# A minibinder against a bacterial DUF3782 domain-containing protein

Target sequence: MVVNGKEAIAIEVKSKLSQDDVDEHLERLGKFKRLLPRYQSFNLLGAVAAMVIPGDVARYAYRKGLFVIAQSGEDLVILNDGKFKPQAW

Starting binder sequence: NSALDLSDPEILEAIKRGVRETLADVLEAEAARLRREDFAPGLLVVTREGDGPLEFHRYAARGDRIREIPPQ

Computed backbone of the complex, before any changes:
């Protein structure tokens, strides 16, 4: 048996992230492999990234199993802690 | 574990570079909205197969319509 090590992470990028952006990304993730068949054999994870992420939106994305990447000063930082368990789609 | 392990500093930094490039696309598109364009960039897919290189694919999307943005 050959184990396929194909991994993909789909990252929704915005200037400022809203809950509607997260919901739209989650909906697209749920049908992602149908919309983009090239990824059918991949283990698919999701993320959101933005310059500005309100705290409640970041917590929502975290609860939905998304990595959350935000600007802090001139850097990008991952907001998820070590207890985070990513959702696969 | 996963070939795209974001706790790996080299993988995370490479992903951050891809995100920064995609943020640039997003900012250009925000300016272009004043000119009425139909697709918004901002979807970045990062893949890895086994121990191979990270690959980056950028897309513009509107609802269920997704169009890949060519590199360069």
């Amino acid at each position: 048996m050959v184990v396929n090590g194909k991994e993909a992470i789909a990252i929704e990028v915005k200037s400022k992230l809203s809950q509607d952006d997260v919901d739209e990304h989650l909906e697209r993730l749920g049908k992602f492999k149908r919309l983009l068949p090239r990824y059918q054999s991949f283990n698919l994870l999701g993320a959101v990234a933005a310059m500005v992420i309100p705290g409640d939106v970041a917590r929502y994305a975290y609860r939905k199993g998304l990595f959350v990447i935000a600007q802090s000063g001139e850097d990008l930082v991952i907001l998820n802690d070590g207890k985070f368990k990513p959702q696969a789609w | 574990n996963s070939a795209l392990d974001l706790s790996d500093p080299e993988i995370l930094e490479a992903i951050k570079r891809g995100v920064r490039e995609t943020l640039a696309d997003v900012l250009e598109a925000e300016a272009a909205r004043l000119r009425r364009e139909d697709f918004a960039p901002g979807l970045l897919v990062v893949t890895r197969e086994g121990d191979g290189p990270l690959e980056f694919h950028r897309y513009a999307a509107r609802g269920d319509r997704i169009r890949e943005i060519p590199p360069q």

Every structure and outcome here reflects how a predictive model sees the interface, and none comes from an experiment.

## The paired strand and the first helix

Round 1 combines L43→Q and V45→W in the binder's first strand, and the variant is predicted to bind more weakly than the starting design. Both original side chains lie against target F32, with V45 also touching A10 and Y39. The variant cannot be placed with confidence, so its contacts are unknown. A polar amide and a bulky indole may each be a poor fit for this hydrophobic patch.

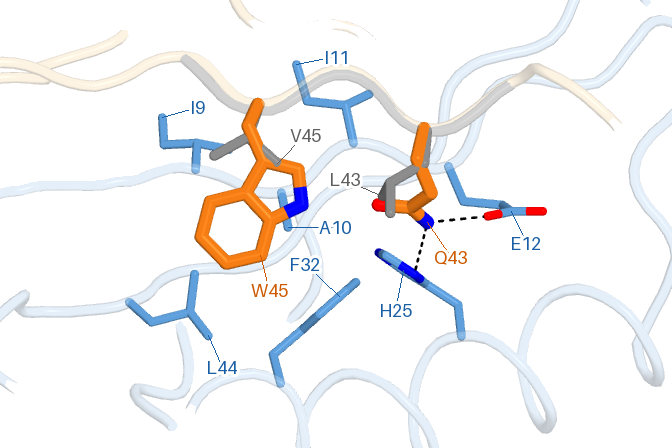
Binder L43→Q and V45→W near target A10, I11 and F32, with old side chains gray, new ones orange and target residues blue. Throughout, dashed lines are the polar contacts of just the one model drawn; the description keeps to bonds found in a majority of the models.

Round 2 makes R48→A farther along the strand, and predicted affinity is essentially unchanged. Alanine preserves the main-chain hydrogen bond to target E7, which requires no particular side chain. Binder K16 gains a salt bridge to target D75 and other contacts shift around E7, but the starting design remains the incumbent.

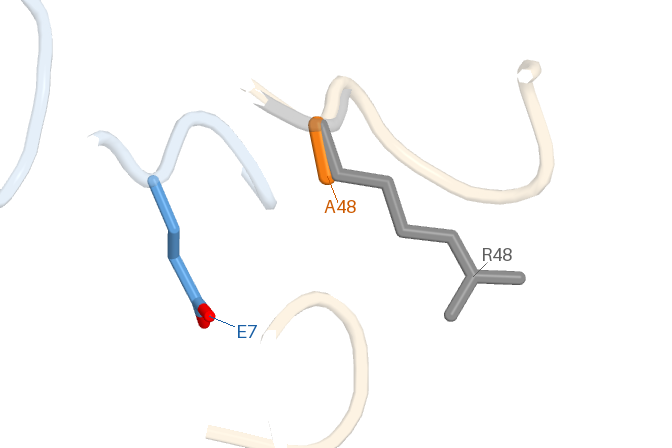
Binder R48→A beside target E7.

In round 3, K16→S in the first helix accompanies L44→F in the strand, and the pair is inferior by the score. Serine still touches target L76 but loses lysine's hydrogen bond to its backbone, plausibly for lack of reach. Phenylalanine retains both the strand pairing and the packing with target I11. Either mutation could be responsible.

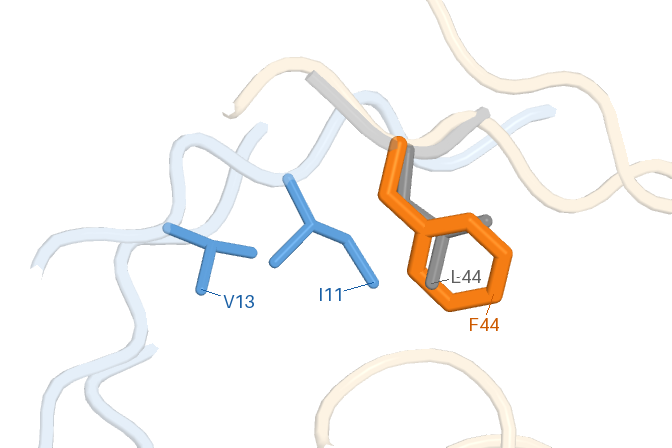
Binder L44→F with target I11 and V13.

Round 4 brings S2→P in the N-terminal loop and T22→V in the first helix. The variant is predicted to bind more tightly and becomes the incumbent. Position 2 only grazes target E7 before and after, although binder A3 and L4 gain backbone hydrogen bonds to that residue. Position 22 stays against target V13, now joined by binder V19. Trading a hydroxyl for a methyl should suit this nonpolar neighbor, and proline may steady the loop, but their contributions cannot be separated.

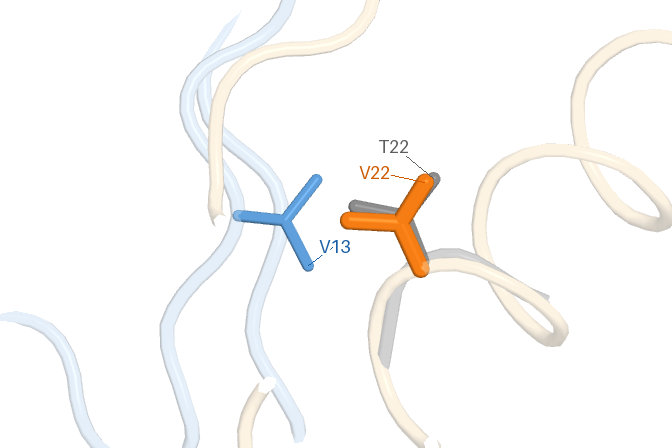
Binder T22→V against target V13.

Round 5 tests V19→W in the helix with E49→H in the strand; the result is level with the incumbent by the score, and neither is kept. Tryptophan gives up target I11, retains V13, A49 and L76, and reaches A50 and Q71. Histidine rests on target K6 and F42, as glutamate does. Binder K16 exchanges its hydrogen bond to target L76 for a salt bridge to D75, while binder R20 and L27 lose packing, so gains and losses may cancel.

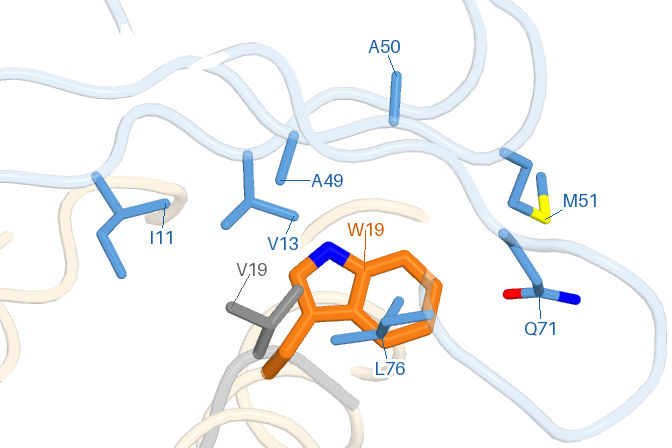
Binder V19→W among target I11, V13, A49, A50, Q71 and L76.

## The loop between helix and strand

With R36→E in round 6, predicted affinity increases, and the mutation joins P2 and V22 in the incumbent. Neither side chain makes a lasting contact with the target, so the contacts offer no explanation. Reversing the charge may relieve repulsion among the binder's nearby arginines.

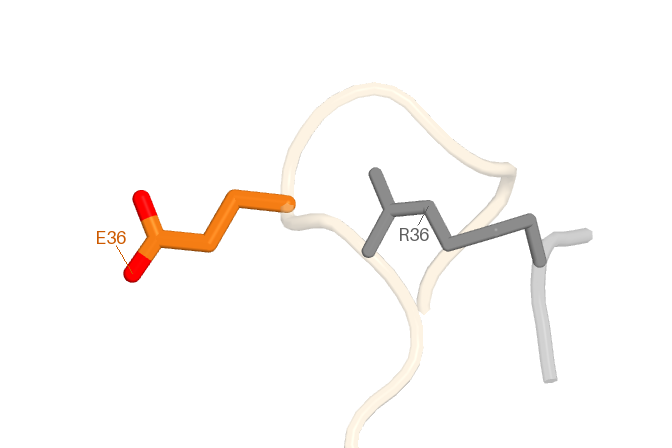
Binder R36→E, with the old binder laid onto the new pose and no target residue close enough to draw.

Round 7 introduces F39→L in the same loop, and the variant is predicted to bind much more weakly. This position also has no stable target contact, and the one change elsewhere, a new hydrogen bond from the binder's G63 backbone to target E24, does not account for the drop. The aromatic ring may support the binder's own fold.

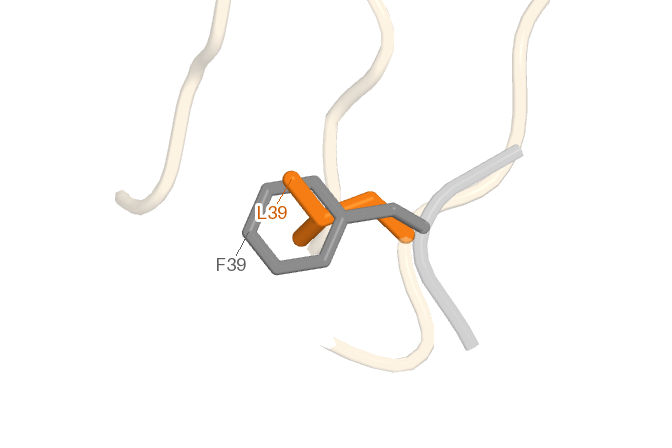
Binder F39→L, with no target residue near enough to be shown.

## The helix and sheet along the target's edge

Round 8 pairs K16→W in the helix with A61→Q in the second strand and is far inferior by the score. Tryptophan lies against target L76 but lacks lysine's hydrogen bond to its backbone. Glutamine, replacing an alanine that scarcely reaches target R28, hydrogen-bonds to E12 and R28, while binder I66 loses its packing on R28. The new polar contacts may come at the expense of existing ones, though neither mutation is tested alone.

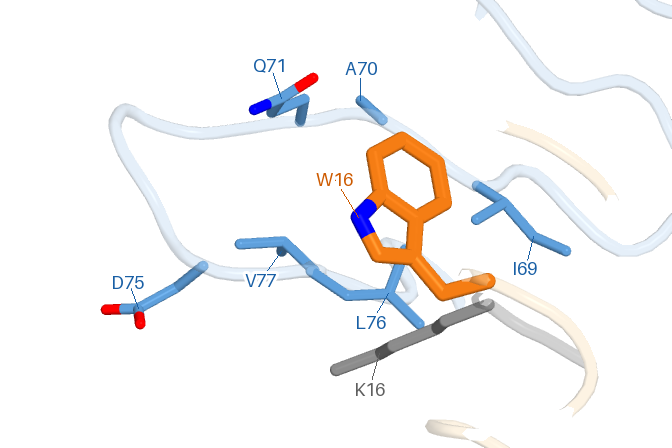
Binder K16→W near target D75, L76 and V77.

Predicted affinity decreases in round 9, which makes L44→M alone. The main-chain pairing with target I11 survives, but the side-chain packing against it disappears. Branched leucine probably fills this spot better than a slender, flexible methionine.

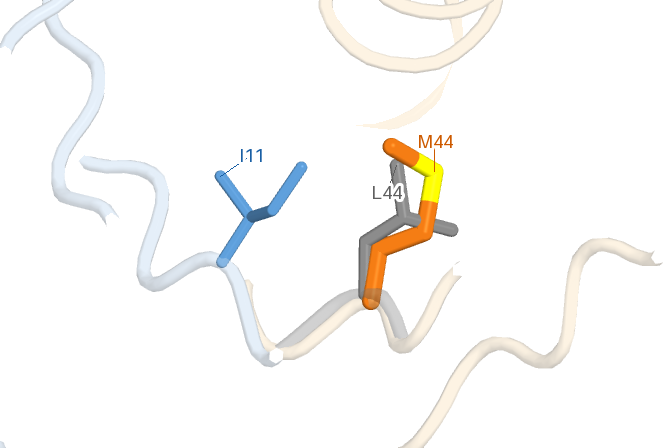
Binder L44→M beside target I11.

Round 10 repeats R48→A on the present incumbent, and this time the variant is predicted to bind more weakly. The backbone bond to target E7 again persists, leaving no contact change to explain the loss. Arginine may offer a loose attraction to that acidic residue, but the neutral result in round 2 suggests that any benefit depends on the rest of the binder.

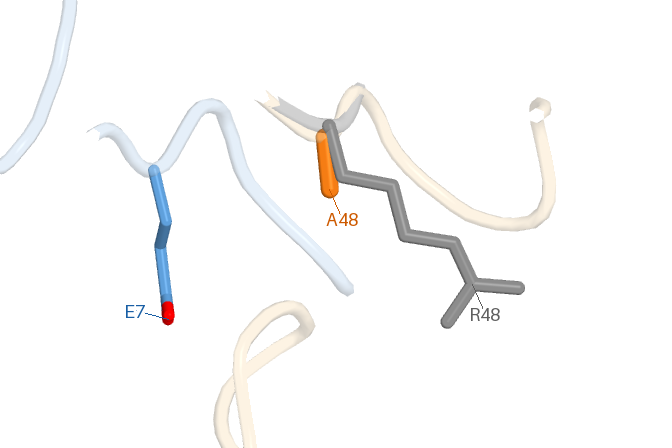
Binder R48→A next to target E7.

Round 11 joins K16→R to G63→E, in the loop after the second strand, and proves inferior by the score. Arginine preserves both of lysine's interactions with target L76. Glutamate, despite its complementary charge, hardly meets target R28, and the hydrogen bond made by glycine's backbone is gone. This points tentatively to a loop shape that needs glycine, without excluding a cost from arginine.

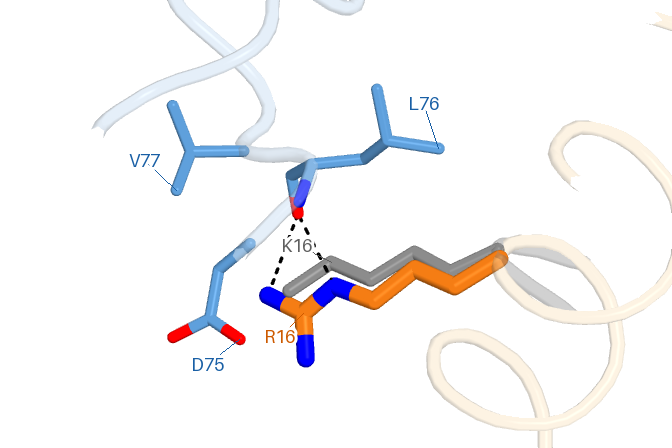
Binder K16→R near target D75, L76 and V77.

In round 12, I15→A shortens a helix side chain, and predicted affinity decreases. Isoleucine only brushes target I11 and I69, and alanine brushes I11 alone. Binder L6 also loses contact with target I78, suggesting that I15 helps to position neighboring parts of the binder.

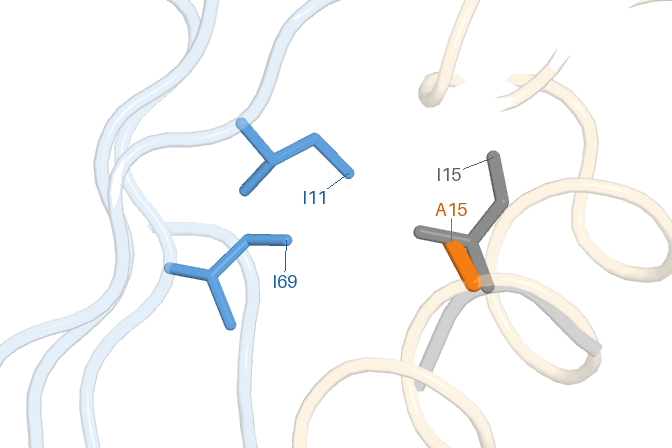
Binder I15→A with target I11 and I69.

## The paired strand and the N-terminal loop

Round 13 alters both ends of the first strand with G42→L and R48→E, and the variant is predicted to bind far more weakly. Their backbone bonds to target V13 and E7 both hold. A few contacts appear elsewhere, but binder V19 comes away from target V13. Leucine may crowd a site that suits glycine, and glutamate may repel E7; the round cannot distinguish these effects.

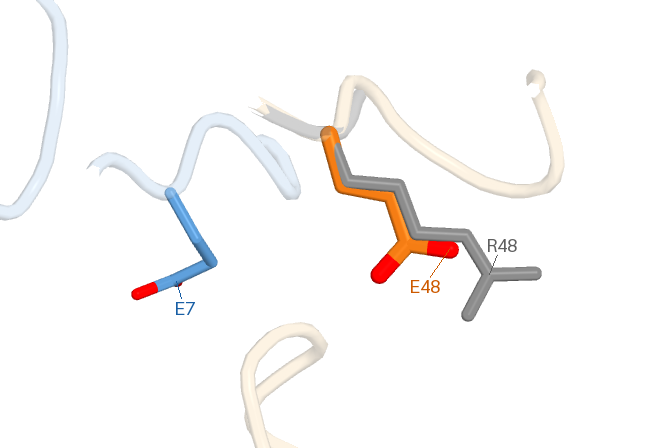
Binder R48→E beside target E7.

The round 14 variant, carrying P2→R and V45→I, is inferior by the score. Arginine is as marginal to target E7 as proline. Isoleucine keeps valine's contacts with target A10, F32 and Y39, but binder L43 loses F32. The extra carbon may displace this neighbor, or removing proline may loosen the N-terminal loop.

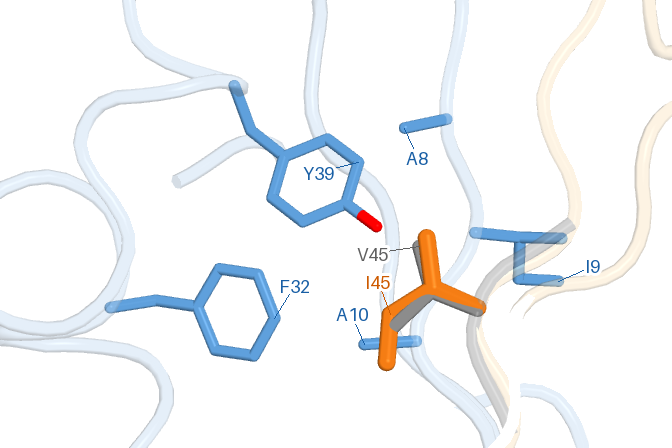
Binder V45→I among target A10, F32 and Y39.

A3→S, in round 15, leaves predicted affinity about where it is and is not adopted. This loop residue trades packing against target E7 for a hydrogen bond to the backbone of G5, apparently an even exchange.

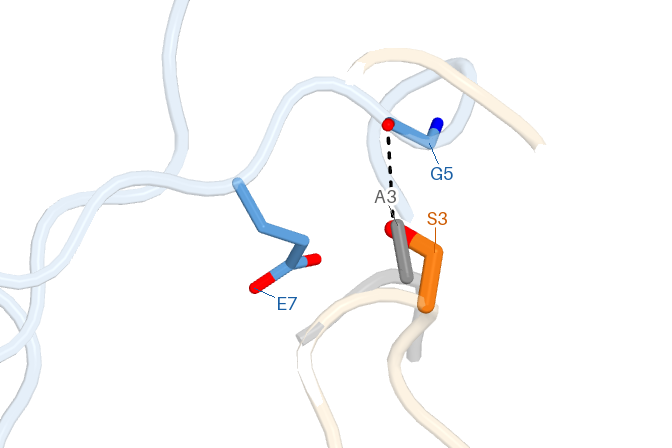
Binder A3→S near target G5 and E7.

Round 16 makes E49→D, which is predicted to bind about as tightly as the incumbent and is also set aside. The shorter acid still meets target K6 but no longer reaches F42, so that contact seems to matter little.

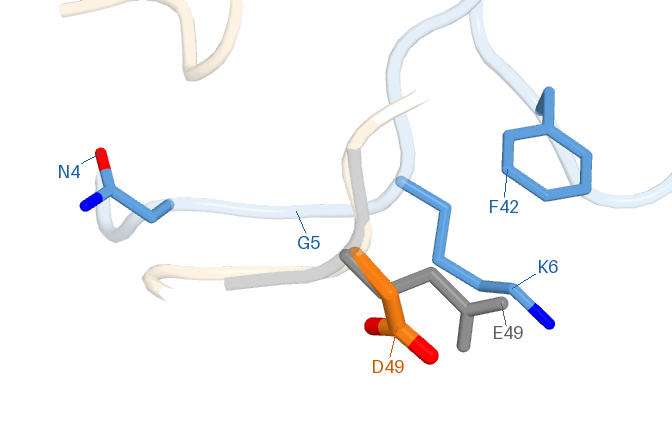
Binder E49→D with target K6 and F42.

Round 17 places V46→P in the middle of the paired strand; the variant is superior by the score and becomes the incumbent. Proline keeps the packing and a backbone hydrogen bond with target I9, necessarily through its carbonyl, and adds packing on I11. Binder K16 gains a salt bridge to target D75, while binder V45 loses contact with F32. Proline often disrupts sheets, but here its ring may fix a suitable backbone shape while covering more nonpolar surface.

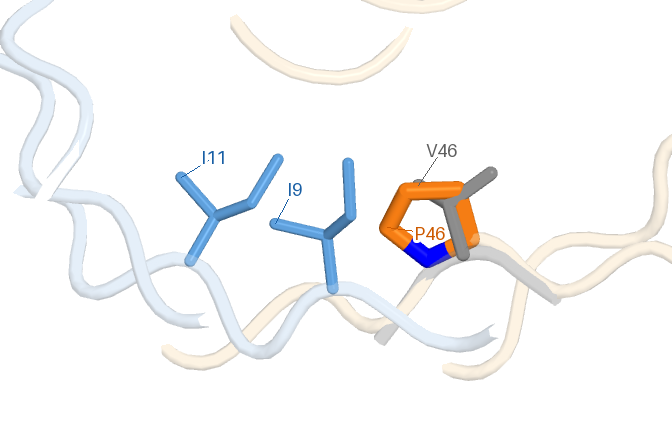
Binder V46→P against target I9 and I11.

## The assembled interface

The best design carries S2→P, T22→V, R36→E and V46→P. Its interface is modelled with confidence, and it is predicted to bind much more tightly than the starting design.

Final binder sequence: NPALDLSDPEILEAIKRGVREVLADVLEAEAARLREEDFAPGLLVPTREGDGPLEFHRYAARGDRIREIPPQ

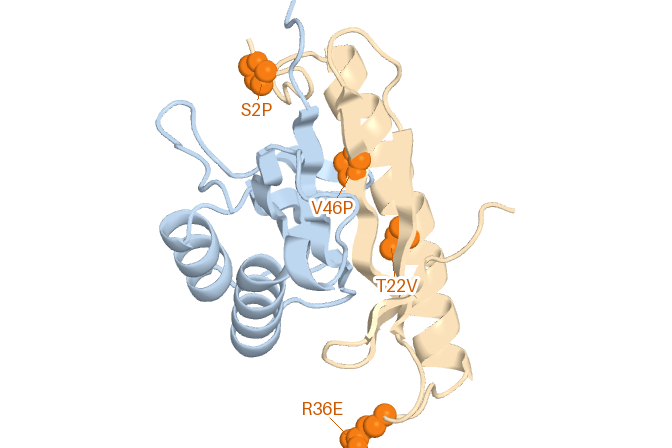
The final complex, with the target pale blue, the binder pale orange and side chains that differ from the start as orange spheres.

The predictions favor a binder strand, running from G42 to the adjoining G50, that pairs its backbone with target V13, I11, I9, E7 and G5. Compact hydrophobic side chains suit its middle: leucine at 43 and 44, valine at 45 and proline at 46, facing target F32, I11, A10 and I9. Beside it, binder L4, L6, V19, V22 and L23 cover the nonpolar surface formed by target I9, I11, V13, M51, L76 and I78.

Polar groups secure the margins. Binder K16 and R20 meet target D75, D64 meets K31, E68 meets R38, and the G63 backbone bonds to R28, while binder Y59 and I66 pack against target L36. Of these, only K16 and G63 are varied, always alongside another mutation and never to advantage. Binder positions 3 and 49 tolerate the replacements tried.

The predictions argue against methionine at binder position 44, against shrinking I15 or F39, and against removing R48 from the improved design. Less certainly, they discourage more bulk at 42 or 45 and a polar residue at 43. Positions with no steady target contact also count, with glutamate preferred to arginine at 36 and phenylalanine strongly preferred to leucine at 39.